Interface edits in a minibinder against an Arcicella response regulator receiver domain-containing protein

Target sequence: MELKCVIIDDEPRASLILVNFANRLNDLIVLDTFDTLKGGFDYLKSINYEVDIVFLDVQLNKESSIEHLLKTGEDKMLNIVFTSAYRASLFQDKNVQYFDWLEKPIPYRKFEELINNFRNK

Starting binder, 64 residues: MAERDVRLILEGTDPDGRPLRVVFTGPDDDDQDDFLDLFQRISARIPASAVKRASTEIVARRAA

Computed backbone of the complex, before any changes:
Amino acid sequence: MELKCVIIDDEPRASLILVNFANRLNDLIVLDTFDTLKGGFDYLKSINYEVDIVFLDVQLNKESSIEHLLKTGEDKMLNIVFTSAYRASLFQDKNVQYFDWLEKPIPYRKFEELINNFRNK
Amino acid sequence: MAERDVRLILEGTDPDGRPLRVVFTGPDDDDQDDFLDLFQRISARIPASAVKRASTEIVARRAA
Repeated sequence: MELKCVIIDDEPRASLILVNFANRLNDLIVLDTFDTLKGGFDYLKSINYEVDIVFLDVQLNKESSIEHLLKTGEDKMLNIVFTSAYRASLFQDKNVQYFDWLEKPIPYRKFEELINNFRNK
Repeated sequence: MAERDVRLILEGTDPDGRPLRVVFTGPDDDDQDDFLDLFQRISARIPASAVKRASTEIVARRAA
């Protein structure tokens, strides 16, 4: 089953690694990558949120993606996988819906496991 | 069969204002997983402000 994803991360190395991980799987297609919250979420709106997974950095260009979602509610339209240098427990009191959390640096094995879990949900 | 390599290319400007280009070359096969994990650890030594672009190339492996 082919999955579609979008990557939103302002750090070029972080986006690069996720694209390469997706290419390793062959059945996960990166539709596009974005280095701003506005660019990424404008794109998602333009496609009526029709993606399987959004890999979303917690902090972009000094903006909090979690605070963005709290304001917009877009997390309810998406399957979000946060990526962060921080573990999820530091954000446990935020009421944002997400599928999973990947702590950087992301081992390929953890990325592969996440995708397998997503397929088997 | 023809073997291929993956090149991960980082470009930008070092703290002294000079152009920066760093190339990581690794296998385009089952060993790529370890290469990608290593890339993350090594490239983290480069300041984030110095890296403006990152890209991937797939190239034919040079015959030894």

The target site comprised the helical residues Pro12, Arg13, Leu16, Ile17, Asn20, Phe21, Arg24 and Tyr108, together with the loop from Pro105 to Pro107. The binder met it with its first helix, first and third strands, and loops. All structures and binding outcomes here were computational predictions, and none was measured. Each trial was made from and compared with the best design up to that point, called the reference.

1. Binder Leu36 to Val and Phe39 to Val shortened two helix residues. Leu36 had packed against target Ile17, Asn20, Phe21 and Arg24, and Phe39 against Leu16 and Ile17. Predicted affinity fell sharply. The variant could not be placed reliably, perhaps because too much hydrophobic contact was removed at once.

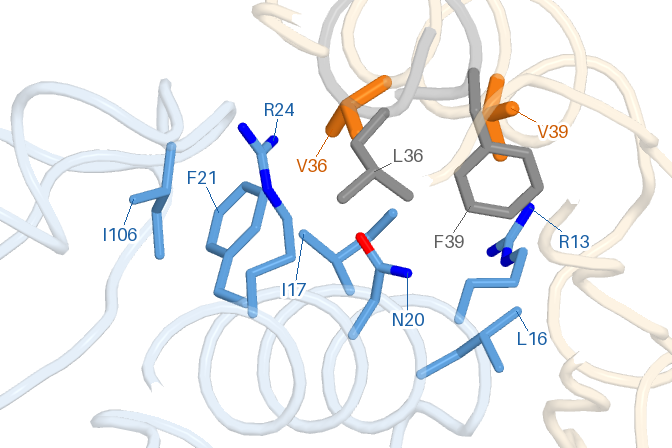
Leu36 to Val and Phe39 to Val, with old side chains gray, new ones orange, and target residues, including Leu16, Ile17 and Phe21, blue. Dashes in these pictures mark polar contacts in a single prediction; the text follows the consensus of the predictions, so the two can differ.

2. Binder Asp37 to Asn was paired with Arg53 to Ile. Helix residue Asp37 had touched target Pro107 and hydrogen-bonded to the Tyr108 backbone, while Arg53, on the third strand, grazed Pro12. The predicted effect was negative. Ile53 remained peripheral, and Asn37 kept the bond but lost the Pro107 packing, a possible cause.

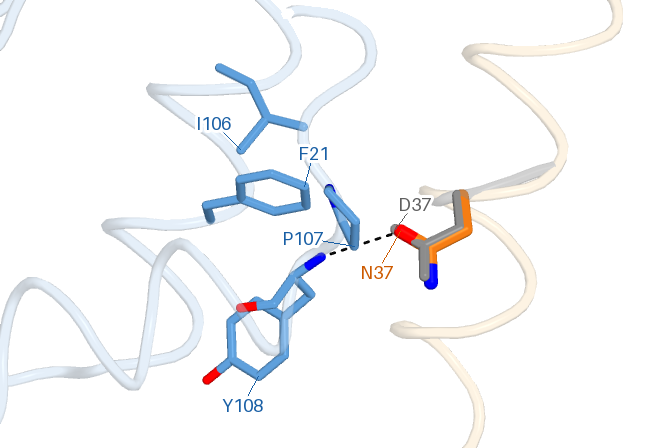
Asp37 to Asn beside target Pro107 and Tyr108.

3. Binder Arg53 to Tyr, made alone, replaced the strand residue that skimmed target Pro12. Predicted affinity was essentially unchanged, and the starting design remained the reference. Tyrosine made equally little contact, suggesting that this position contributed little.

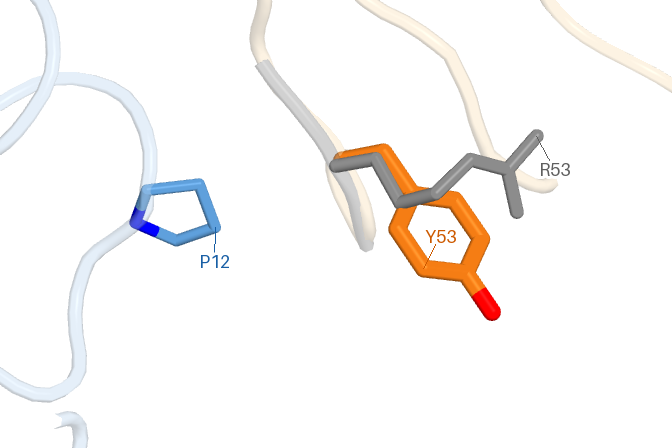
Arg53 to Tyr near target Pro12.

4. Binder Val6 to Arg accompanied Asp33 to Gly. Val6, on the first strand, had scarcely reached target Asn20, whereas helix residue Asp33 formed a salt bridge with Arg24 and lay against Tyr108. The modelled interaction got stronger, and this became the reference. Arg6 hydrogen-bonded to Asn20. Target Arg24 lost the salt bridge and its contacts with binder Asp29 and Gln32, but bonded to the Asp28 and Asp30 backbones. The new bonds may have outweighed the losses, though neither edit was isolated.

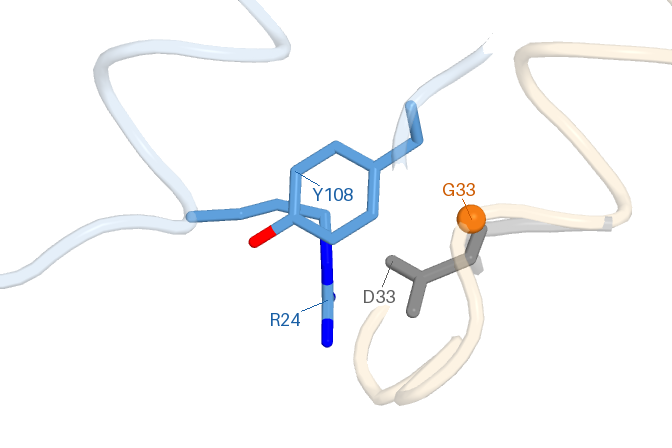
Asp33 to Gly beside target Arg24 and Tyr108.

5. Binder Val51 to Ile enlarged a loop residue resting on target Pro12 and Arg13. The predicted effect was neutral, and the edit was not adopted. Isoleucine kept both partners, so its extra carbon apparently added little. Elsewhere, the binder Asp28 backbone lost its bond to Arg24.

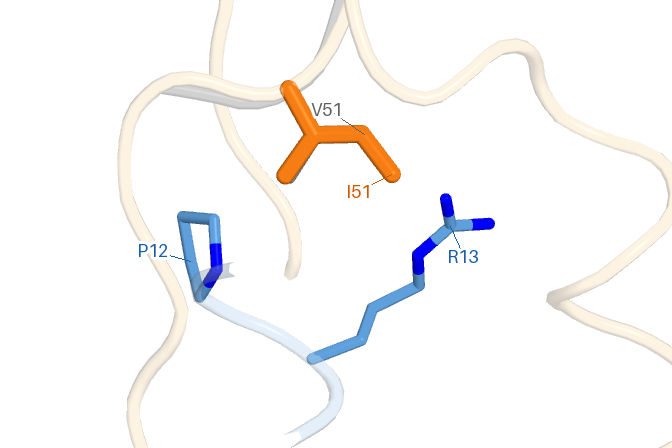
Val51 to Ile with target Pro12 and Arg13.

6. Binder Gln32 to Leu changed a helix residue in marginal contact with target Tyr108. Predicted affinity rose, and the edit was carried forward. Leu32 settled against target Arg24, which lost its contacts with binder Asp28, Asp30 and Leu36. Leucine plausibly suited the nonpolar stretch of the arginine side chain.

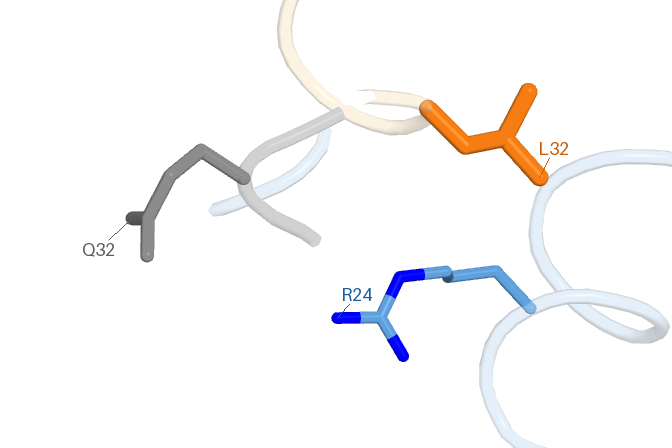
Gln32 to Leu beside target Arg24, with the old binder superimposed on the new pose.

7. Binder Ile46 to Asp came with Ala54 to Val. The loop backbone at Ile46 had bonded to target Arg13, and strand residue Ala54 sat against Pro12 and Leu16. By the model, the variant was far less likely to bind. No dependable pose emerged; either a charge at a hydrophobic position or crowding at position 54 could have been responsible.

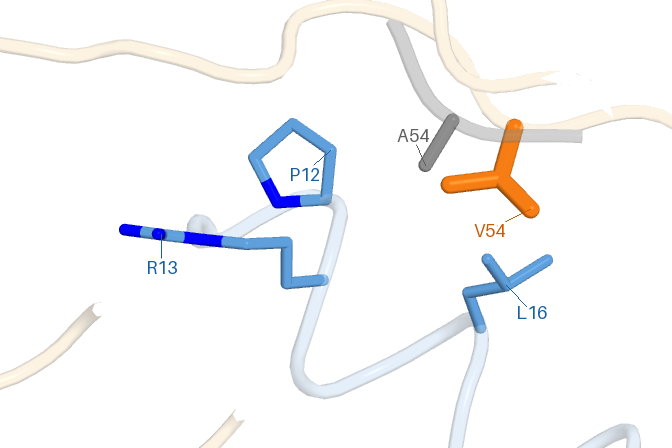
Ala54 to Val near target Pro12, Arg13 and Leu16, with the variant superimposed on the earlier pose.

8. Binder Ile46 to Trp and Thr56 to Asn altered the loop residue bonded to target Arg13 and a third-strand residue bonded to Asn20. The pair was computed to be strongly unfavorable. Trp46 kept the backbone bond, but Asn56 traded the Asn20 bond for contact with Leu16, and binder Val51 left Pro12. The lost bond or the bulky indole may have loosened the fit.

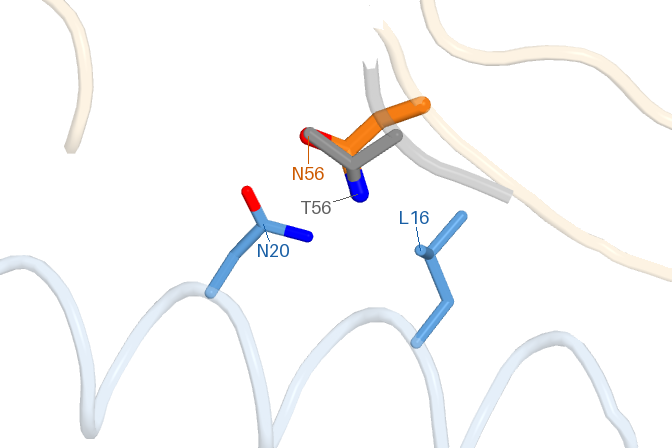
Thr56 to Asn with target Leu16 and Asn20.

9. Binder Gly33 to Trp and Leu36 to Asn both lay in the helix. Gly33 had brushed target Tyr108, and Leu36 covered Ile17, Asn20 and Phe21. The modelled interaction got much weaker. Trp33 found no steady partner. Asn36 bonded to Asn20 but put a polar amide against Ile17 and Phe21, probably a poor match. Binder Arg6, Leu32 and Asp37 also lost contacts, although Asp30 and Phe39 gained others.

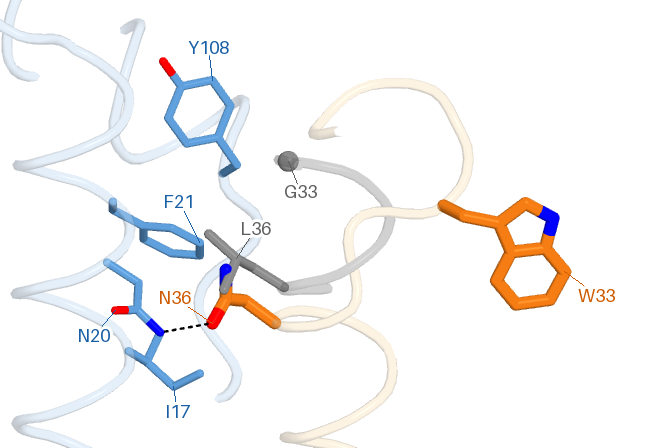
Leu36 to Asn and Gly33 to Trp with target Ile17, Asn20, Phe21 and Tyr108.

10. Binder Leu36 to Val was combined with Val51 to Ile. Leu36 had contacted target Ile17, Asn20 and Phe21, and Val51 had touched Pro12 and Arg13. The predicted effect was positive, and both edits entered the reference. Val36 kept its partners, while Ile51 packed only against Arg13. Binder Arg6 and Leu32 now reached target Asn23, and the Asp30 backbone regained Arg24. A shorter residue at 36 may have let the helix seat more closely.

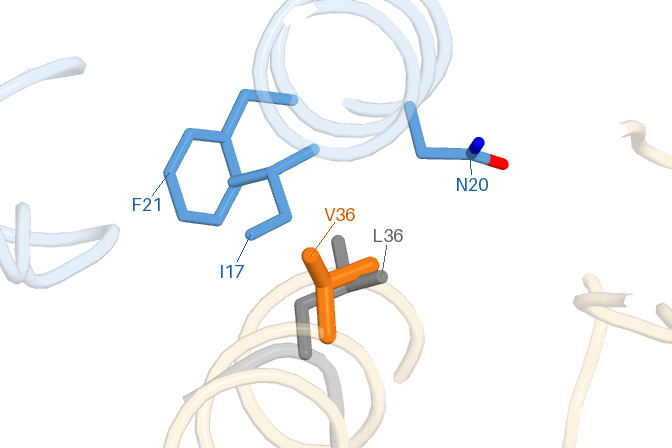
Leu36 to Val with target Ile17, Asn20 and Phe21.

11. Binder Asp30 to Pro and Thr56 to Ser changed a loop residue whose backbone bonded to target Arg24 and the strand residue bonded to Asn20. Predicted affinity fell. Both bonds survived, but binder Arg6 lost its hydrogen bond and packing with target Asn23, so the cost may have been indirect.

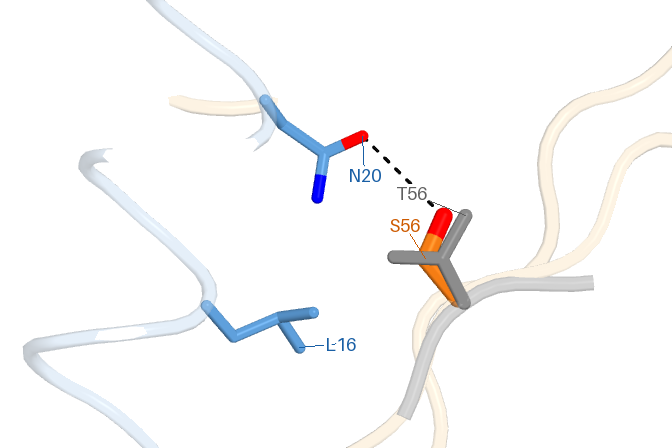
Thr56 to Ser beside target Leu16 and Asn20.

12. Binder Pro47 to Met replaced a loop residue that hardly met target Arg13. The edit was computed to be highly unfavorable. No reliable pose was found, which so slight a contact did not explain. Proline's rigid ring may have shaped the loop beside binder Ile46.

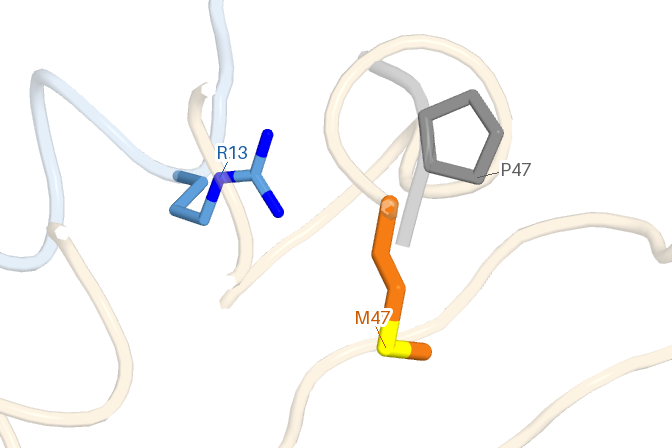
Pro47 to Met near target Arg13, with the variant overlaid on the earlier pose.

13. Binder Leu32 to Tyr was joined by Lys52 to Ser. Leu32 had rested on target Asn23 and Arg24, while strand residue Lys52 grazed Pro12. The modelled interaction weakened. Ser52 stayed peripheral, and Tyr32 packed against Arg24 and bonded to its backbone. However, both Tyr32 and binder Arg6 lost Asn23, which possibly outweighed the new bond.

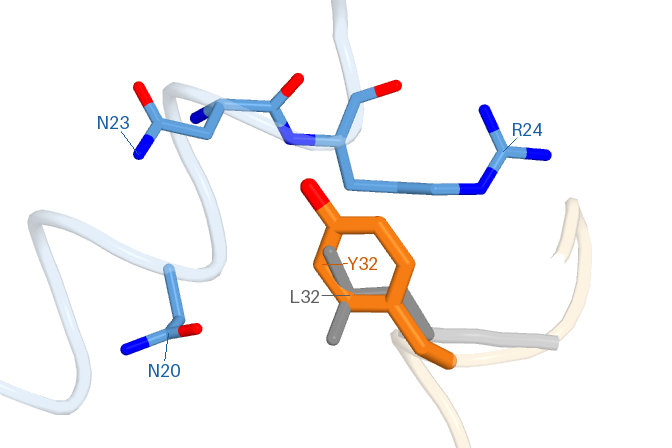
Leu32 to Tyr with target Asn20, Asn23 and Arg24.

14. Binder Ile51 to Val reverted the loop residue lying against target Arg13. Predicted affinity stayed about level, and the reference retained Ile51. Valine touched Pro12 and Arg13 only lightly. Together with trial 5, this pointed to Val36 as the source of the gain in trial 10.

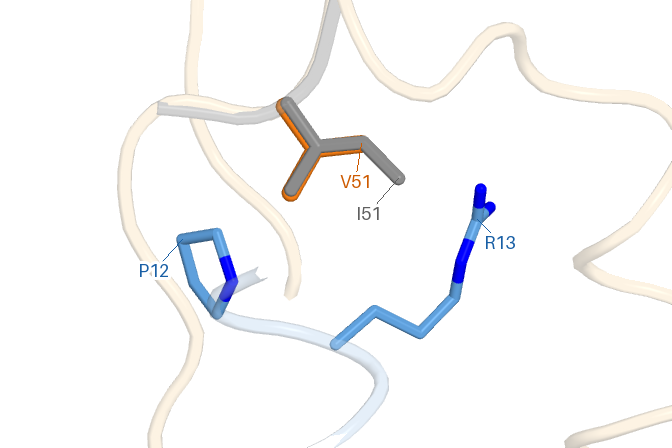
Ile51 to Val near target Pro12 and Arg13.

15. Binder Arg6 to Tyr was made with Val36 to Leu. Arg6 had hydrogen-bonded to target Asn20 and Asn23, and Val36 had packed against Ile17, Asn20 and Phe21. The predicted effect was strongly negative. Leu36 kept those partners, but Tyr6 merely lay against Asn20, and binder Leu32, Asp37 and Phe39 lost packing despite gains at Asp29 and Thr56. Losing the arginine's bonds probably compounded the return to leucine.

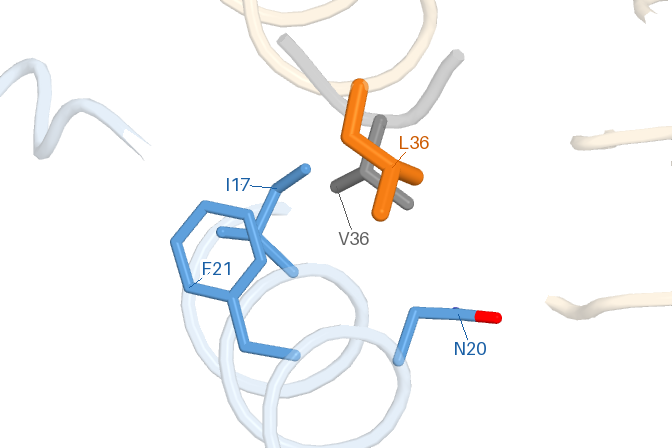
Val36 to Leu with target Ile17, Asn20 and Phe21.

16. Binder Gln40 to Met changed a helix residue that had touched target Ile17 and Pro105 and hydrogen-bonded to the Ile106 backbone. Binding became far less likely, by the model. The complex had no trustworthy pose. Methionine is similar in length but lacks the amide, suggesting that the hydrogen bond mattered.

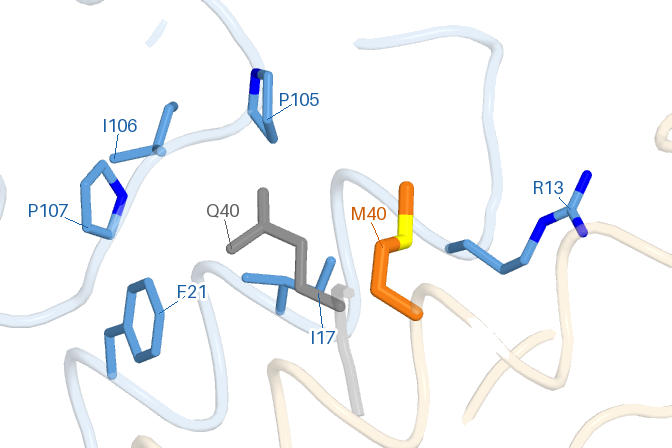
Gln40 to Met among target Ile17, Pro105 and Ile106.

17. Binder Ala48 to His and Ala54 to Ile enlarged a loop residue against target Glu11 and the strand residue against Pro12 and Leu16. Predicted affinity dropped steeply. The binder's placement was uncertain; as in trial 7, crowding at position 54 was plausible but not isolated.

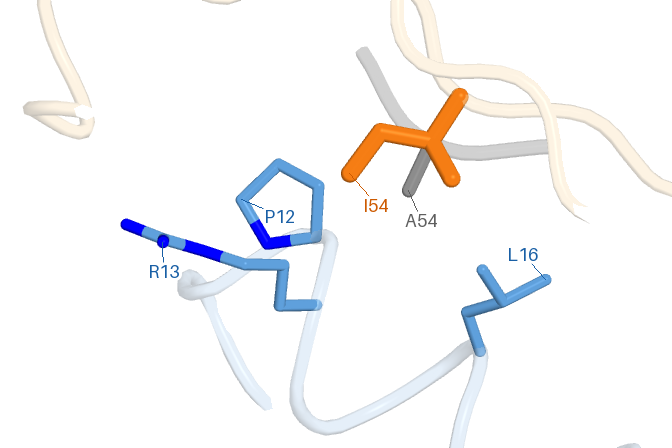
Ala54 to Ile beside target Pro12, Arg13 and Leu16.

18. Binder Gln40 to Tyr and Ala54 to Tyr replaced the residue bonded to the target Ile106 backbone and the one touching Pro12 and Leu16. The combination was computed to be very unfavorable. No credible pose resulted, consistent with loss of the amide, too little room for the rings, or both.

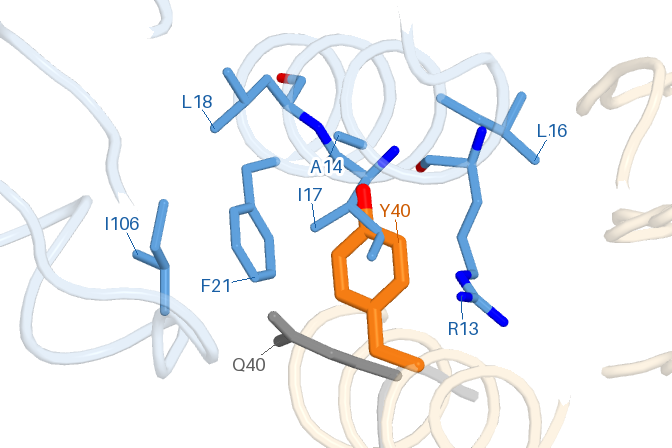
Gln40 to Tyr near target Ile17, Phe21 and Ile106, with the variant overlaid on the earlier pose.

The best design was that of trial 10, with a predicted affinity far above that of the start. It carried Val6 to Arg, Gln32 to Leu, Asp33 to Gly, Leu36 to Val and Val51 to Ile.

Final binder: MAERDRRLILEGTDPDGRPLRVVFTGPDDDDLGDFVDLFQRISARIPASAIKRASTEIVARRAA

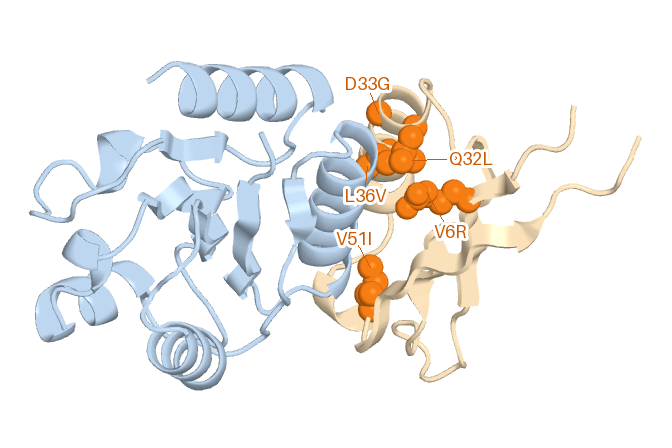
The final complex, with the target pale blue, the binder pale orange and side chains that differ from the start as orange spheres.

The predictions favored a binder helix that covered target Leu16, Ile17 and Phe21 with hydrophobic side chains: a compact valine at 36 beside the large Phe39, although Phe39 was never edited alone. They also favored glutamine at 40, bonded to the target Ile106 backbone, and leucine at 32, against target Asn23 and Arg24. Around this core, the best design used Arg6 and Thr56 to bond to the target's asparagines and Asp37 to bond to the Tyr108 backbone. Evidence for these, and for Gly33, came only from paired edits.

Near target Pro12 and Arg13, the predictions favored retaining binder Pro47 and, less certainly, Ile46 and a small Ala54. Position 51 accepted valine or isoleucine, and position 53 arginine or tyrosine. The changes to avoid, by the model, were replacing Gln40 or Pro47 and shortening positions 36 and 39 together, and probably also enlarging Ala54, making position 36 polar or giving up contact with target Asn23.